# A nanobody meets a cupin, swap by swap

The starting design is a nanobody that rests all three CDR loops against its target, a cupin domain-containing protein.

Target sequence: MSDENTGSTGEVQLDNGVFRVTKWTIEPDGVIPMHKHEYEYVVVPMVTDTMVVQNSDGTQINAELEAGVSYTRAAGAEHEVSNPGGSAAVVFVEIERL

Starting nanobody: QVQLVESGGGSVQAGGSLRLSCAASGTTLSLAMMGWFRQAPGKEREGVAALNRLFGRTYYADSVKGRFTVSLDNAKNTVYLQMNSLKPEDTALYYCAASREWRGGHLTPENYGYWGQGTQVTVSA

Here is the predicted structure of the unmutated complex.
């Protein structure tokens, strides 16, 4: 994996040892590179948009985000998340239960 | 208001080992990445080793792979650099650095906003 800027940012807003809250922004054509979620987490979309999820097993889905409509994911997912061809940033908050 | 204090530098003969520590204080629980950089006299500051707190990955310059290990003790808010098989070319002032934001570029000094004062490592032939 190249060590270049990714067109995405993860800003830690809070980490109190129980919850870690990170605001993710993926610019047009940006990517959060392949990563594995060690903890279960909640996703809180901040915009209504679509992002592409590429799973480590080779499957790919278009994830439809609706601003303010949260969902949860179990620990163990390994994926890359991107905003290909987008005209606006994809923005969501992740809340991990540590 | 994040403060980074390095320690553990010193003089050692080639082939020896040193362990550097960097204690982080202030609002340290909001850091997304931490790393070690070094600067020899007359040279540009270069990335040595770094870790991503969000994904748990570590990154190393090619010149130190297999010899240096970066690690983090969350309970102590302390990042370490274990330096083994030291060579005279590892002689430098070593800096700890940190950022509240992650954007990749873990060995790129421009991505870091907080810096320690440095600790000297000197390796004799």
């Amino acid at each position: 994996m190249s060590d270049e800027n990714t067109g995405s940012t993860g800003e830690v807003q809070l980490d109190n040892g129980v919850f870690r809250v990170t605001k993710w922004t993926i610019e047009p054509d940006g990517v959060i590179p392949m990563h594995k979620h060690e903890y279960e987490y909640v996703v809180v979309p901040m915009v209504t948009d679509t992002m592409v999820v590429q799973n480590s097993d080779g499957t790919q889905i278009n994830a439809e985000l609706e601003a303010g409509v949260s969902y949860t994911r179990a620990a163990g997912a390994e994926h890359e998340v991107s905003n290909p061809g987008g005209s606006a940033a994809v923005v969501f908050v992740e809340i991990e239960r540590l | 208001q994040v403060q980074l204090v390095e320690s553990g530098g010193g003089s050692v003969q080639a082939g020896g080992s040193l362990r550097l520590s960097c204690a982080a204080s202030g609002t340290t629980l909001s850091l997304a990445m931490m790393g070690w950089f070094r600067q020899a006299p007359g040279k540009e500051r270069e990335g040595v080793a770094a870790l991503n707190r969000l994904f748990g990955r570590t990154y190393y310059a090619d010149s130190v792979k297999g010899r240096f290990t970066v690690s983090l003790d969350n309970a102590k808010n302390t990042v370490y650099l274990q330096m083994n098989s030291l060579k005279p070319e590892d002689t430098a002032l070593y800096y700890c650095a940190a950022s509240r934001e992650w954007r990749g570029g873990h060995l790129t000094p421009e991505n870091y906003g907080y810096w320690g004062q440095g600790t000297q490592v000197t390796v004799s032939a």

Numbering runs sequentially along each chain, with no antibody scheme. CDR3 follows the target's acidic N-terminal stretch, making backbone hydrogen bonds with Glu4, Thr6 and Gly10. Binder Leu54, Phe55 and Trp102 gather around target Trp24, while binder Arg53 forms a salt bridge with target Asp15.

All structures and outcomes here come from computation, not from binding measurements. Each mutant is built on the baseline, the best design so far, and compared with it.

## CDR3 and the N-terminal stretch

Q: What do G104A and G105F do together?

A: Predicted affinity drops sharply. Both glycines lie along the target's N-terminal loop, where Gly105 hydrogen-bonds to target Asp3 and Glu4. The mutant cannot be placed reliably, perhaps because this turn needs glycine's small size or flexibility.

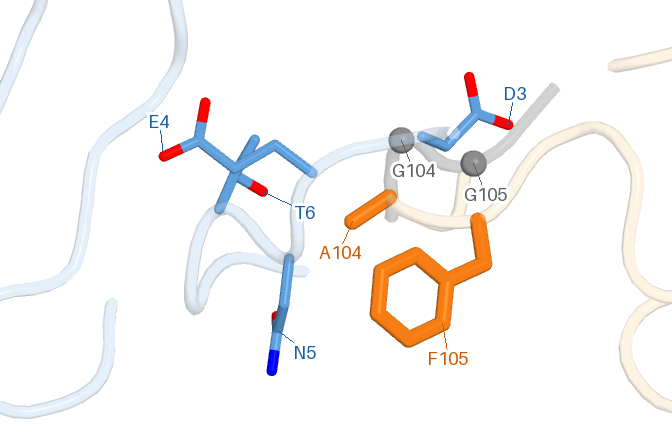
G104A and G105F near target Asp3 to Thr6, with old side chains gray, new ones orange and target residues blue. These views use one predicted model apiece and draw its polar contacts as dashes; only those that persist from model to model count as bonds in the text.

Q: What about trading arginines for lysines, with R57K and R103K?

A: The calculation favors this mutant, which becomes the baseline. In CDR2, Lys57 keeps the hydrogen bond to target Met34's backbone but leaves target Met1. Lys103 stays against target Asn5 and adds hydrogen bonding from its backbone to Thr6. Both swaps preserve positive charge, which plausibly suits an acidic target.

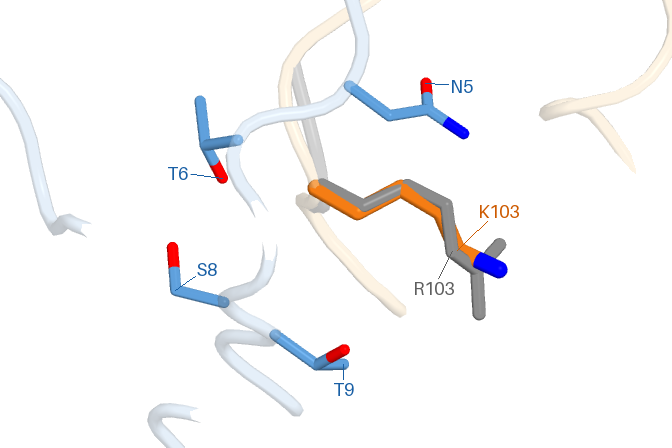
R103K beside target Asn5, Thr6, Ser8 and Thr9.

## The patch around target Trp24

Q: How does the binder fare with M34L and W102Y?

A: It is more likely to bind, by the model, and both swaps carry forward. Binder position 34 has no consistent target contact before or after. Tyr102 retains tryptophan's contacts with target Trp24 and Pro33 and its backbone bond to Gly10, and now leans on Gly10 instead of Thr6. The smaller ring may fit better, though M34L could contribute indirectly.

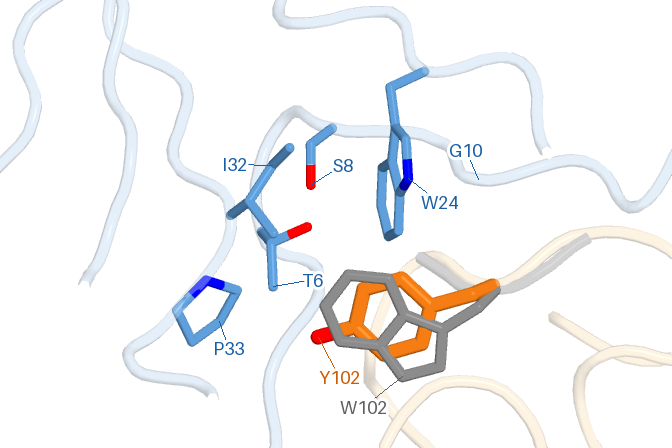
W102Y among target Thr6, Gly10, Trp24 and Pro33.

Q: What follows from L31E with F55V?

A: The pair is strongly disfavored by the calculation, and no dependable binding position emerges. Binder Leu31 only grazes target Val12, but Phe55 nestles against target Trp24, Ile32 and His35. Valine may be too short to span that patch, and the new glutamate may be unwelcome near an acidic target.

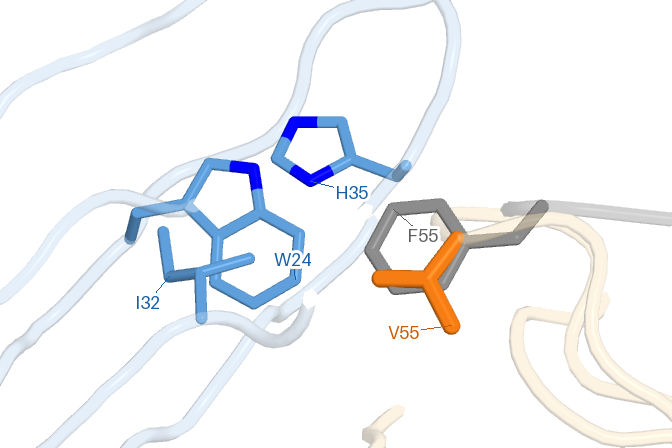
F55V with target Trp24, Ile32 and His35.

Q: And the more polar pair L54T and F55Y?

A: Binding becomes much less likely, by the model. In the baseline, binder Leu54 touches target Gly10, Arg20, Thr22 and Trp24, next to Phe55. The mutant's placement is uncertain, but adding hydroxyls to this hydrophobic cluster may be costly.

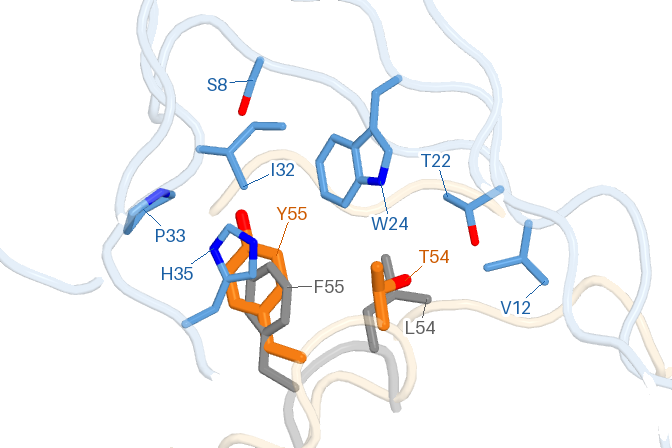
L54T and F55Y near target Thr22, Trp24, Ile32 and His35.

## Around target Asp3

Q: What does H106T do alone?

A: Predicted affinity increases, giving a new baseline. Thr106 keeps histidine's hydrogen bonds to target Asp3 without pressing against it. Binder Thr108 gains hydrogen bonds to that aspartate, and Arg100 gains a backbone bond to target Val12, although some other contacts fade. A compact polar residue may let the loop settle.

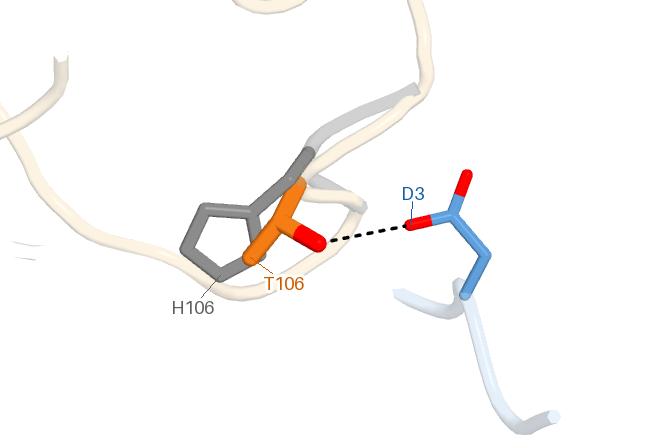
H106T next to target Asp3.

Q: How do the arginines of L54R and T106R fare?

A: The calculation heavily disfavors them and finds no convincing arrangement. Binder Leu54 normally lies against target Arg20 and Trp24, while Thr106 bonds to target Asp3. Arginine at 54 might crowd the patch and repel Arg20, but either swap could be responsible.

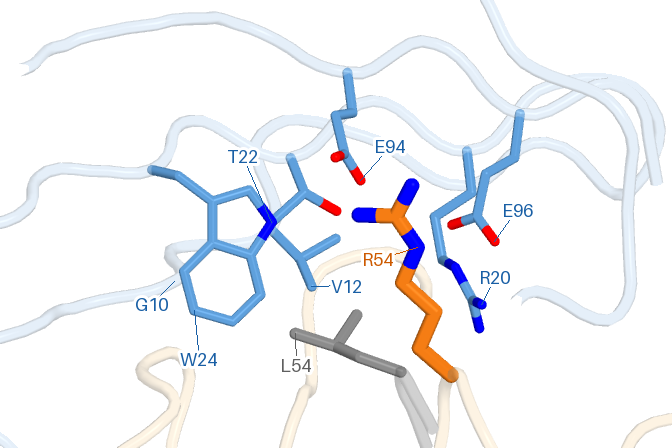
L54R laid onto the earlier design's pose, near target Arg20, Thr22 and Trp24.

Q: What happens with A32V and L107R?

A: Predicted affinity is essentially unchanged, so the baseline stays. Binder Val32 makes fuller contact with target Val12 than alanine does, and Arg107 adds a salt bridge to its backbone bond with target Asp3. Binder Thr108 loses its own backbone bond there, which may offset the gains.

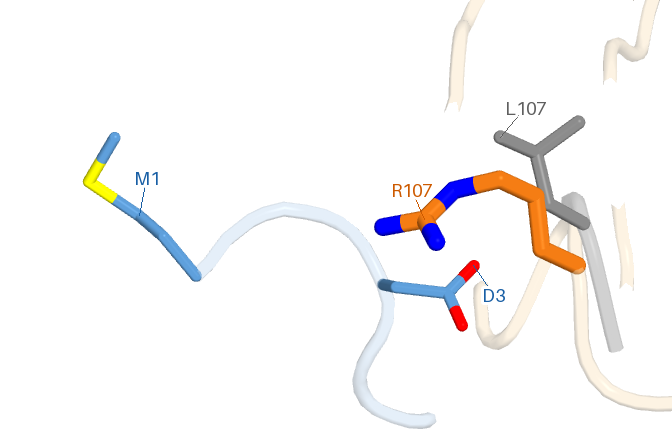
L107R beside target Met1 and Asp3.

## The aromatic pair and the CDR3 turn

Q: What if a hydroxyl changes rings, through F55Y and Y102F?

A: Predicted affinity falls steeply. Both rings still meet target Trp24, but Tyr55 loses target Ile32 and Phe102 loses target Pro33. Binder Thr108 also releases target Asp3. The two aromatic sites appear not to be interchangeable.

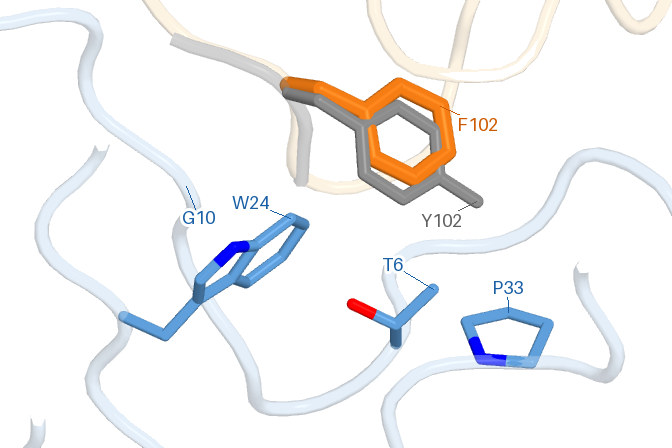
Y102F with target Thr6, Gly10, Trp24 and Pro33.

Q: Where do Y102D and G105E lead?

A: This mutant is far less likely to bind, by the model. Asp102 keeps the backbone bond to target Gly10 but loses the ring's contacts with Trp24 and Pro33. Glu105 adds contact with target Glu4 and Asn5, yet brings negative charge to an acidic stretch, a probable mismatch.

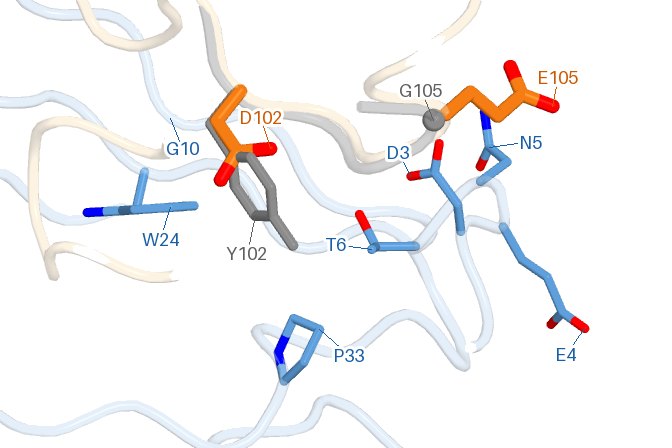
Y102D and G105E with target Glu4, Asn5, Gly10, Trp24 and Pro33.

Q: How about the hydrophobic swaps G105L and T106I?

A: They are strongly disfavored by the calculation. Leu105 adds contact with target Glu4 and Asn5, but Ile106 cannot make threonine's side-chain hydrogen bond to target Asp3. Binder Tyr102 also leaves target Pro33, and Lys103 loses its backbone pairing with target Thr6, suggesting that the extra bulk displaces the loop.

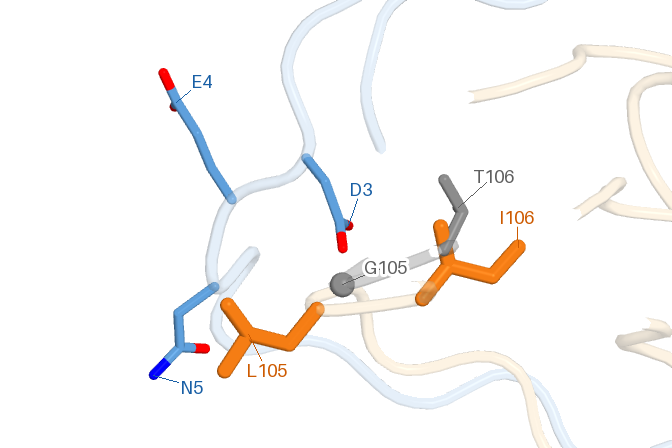
G105L and T106I along target Asp3, Glu4 and Asn5.

Q: What comes of F55T with E101R?

A: A large decrease in predicted affinity, with no trustworthy placement. Binder Glu101 sits near the like-charged target Glu11, so arginine seems chemically reasonable. Removing Phe55's ring from target Trp24, Ile32 and His35 may swamp any benefit, though the pair cannot separate these effects.

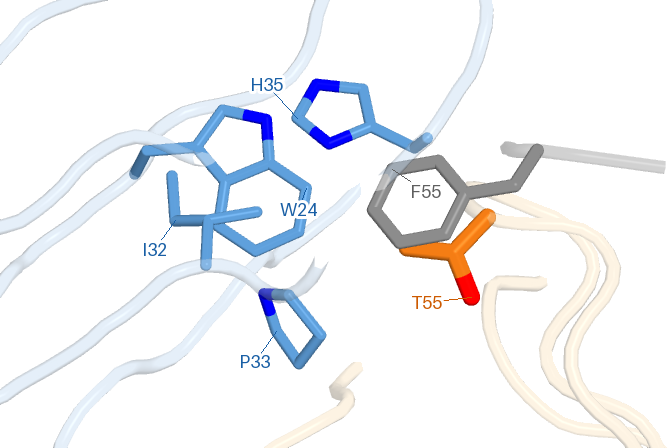
F55T facing target Trp24, Ile32, Pro33 and His35.

## The target's strands and their neighbors

Q: What is the effect of L29A?

A: The model finds binding about equally likely, and the swap is not kept. Ala29 still reaches target Asp15 but loses Leu14, so leucine's bulk seems dispensable here.

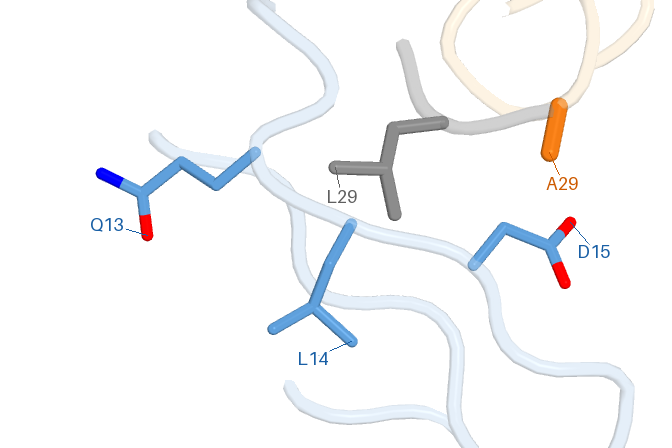
L29A beside target Gln13, Leu14 and Asp15.

Q: And removing a side chain with R100G?

A: Predicted affinity holds roughly level, and the baseline stands. The salt bridge to target Glu11 disappears while the backbone bond to target Val12 survives. That salt bridge apparently contributes little overall.

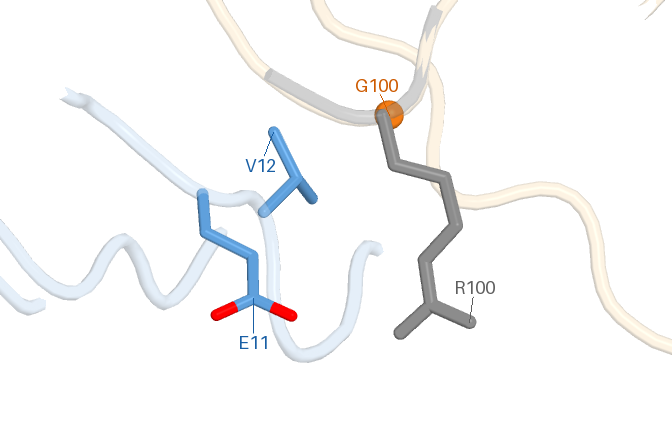
R100G next to target Glu11 and Val12.

Q: What do L29G and K103E bring?

A: The calculation disfavors them by a wide margin. Gly29 gives up leucine's close contact with target Leu14 and Asp15. Glu103 keeps its backbone bonds to target Thr6, though binder Tyr102 loses target Pro33. These contacts hardly explain so large a drop; charge reversal near the acidic stretch or a looser CDR1 might.

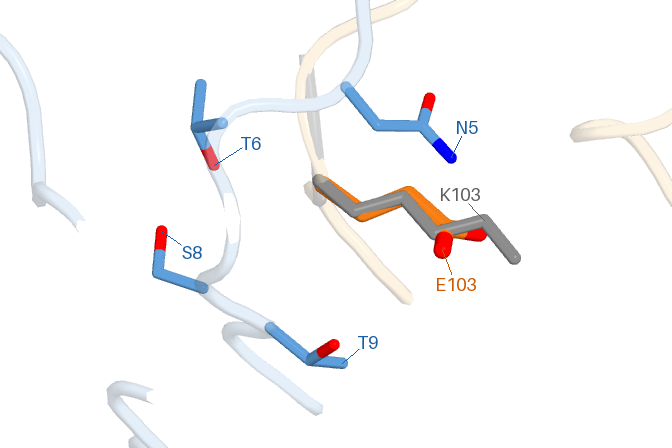
K103E near target Asn5, Thr6, Ser8 and Thr9.

Q: What does F55P do by itself?

A: Predicted affinity decreases. Pro55 merely brushes target Met34, abandoning Trp24, Ile32 and His35, while binder Arg53 and Leu54 lose contacts with target Arg20. Both the missing aromatic ring and proline's constrained backbone could matter.

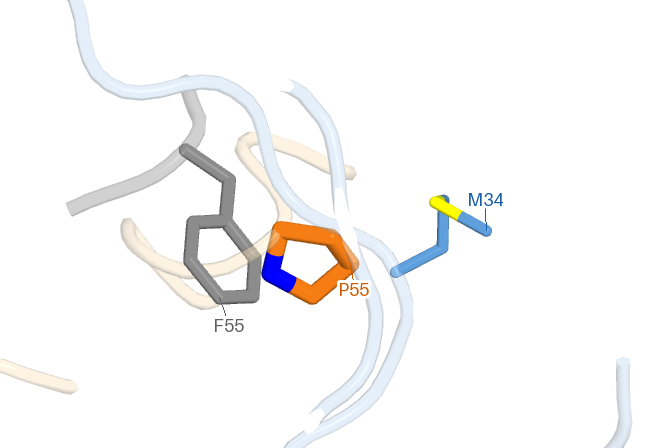
F55P near target Met34, with the old binder laid onto the new pose.

## The whole interface

The best design carries M34L, R57K, W102Y, R103K and H106T. By the model, it is far more likely to bind than the starting design, and its interface is predicted with moderate confidence.

Final nanobody: QVQLVESGGGSVQAGGSLRLSCAASGTTLSLAMLGWFRQAPGKEREGVAALNRLFGKTYYADSVKGRFTVSLDNAKNTVYLQMNSLKPEDTALYYCAASREYKGGTLTPENYGYWGQGTQVTVSA

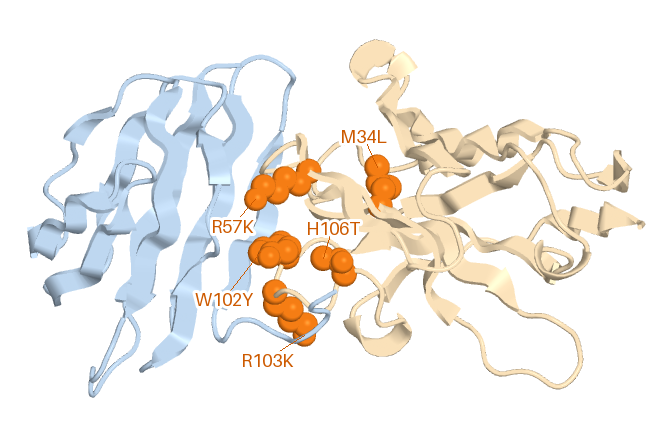
The final complex, with the target pale blue, the binder pale orange and side chains that differ from the start as orange spheres.

The predictions favor a binder that surrounds target Trp24 with a hydrophobic Leu54 and the aromatic rings of Phe55 and Tyr102. They also favor a CDR3 whose backbone follows the target's N-terminal stretch, with lysine at 103, glycines at 104 and 105, and a small hydrogen-bonding threonine at 106 beside target Asp3. The side chains of binder Leu29 and Arg100 seem to matter less.

The calculations argue against replacing Phe55, putting polar residues at 54, enlarging 105, or adding acidic residues to CDR3. Most of that evidence comes from paired swaps, so it speaks more firmly about regions than about single residues.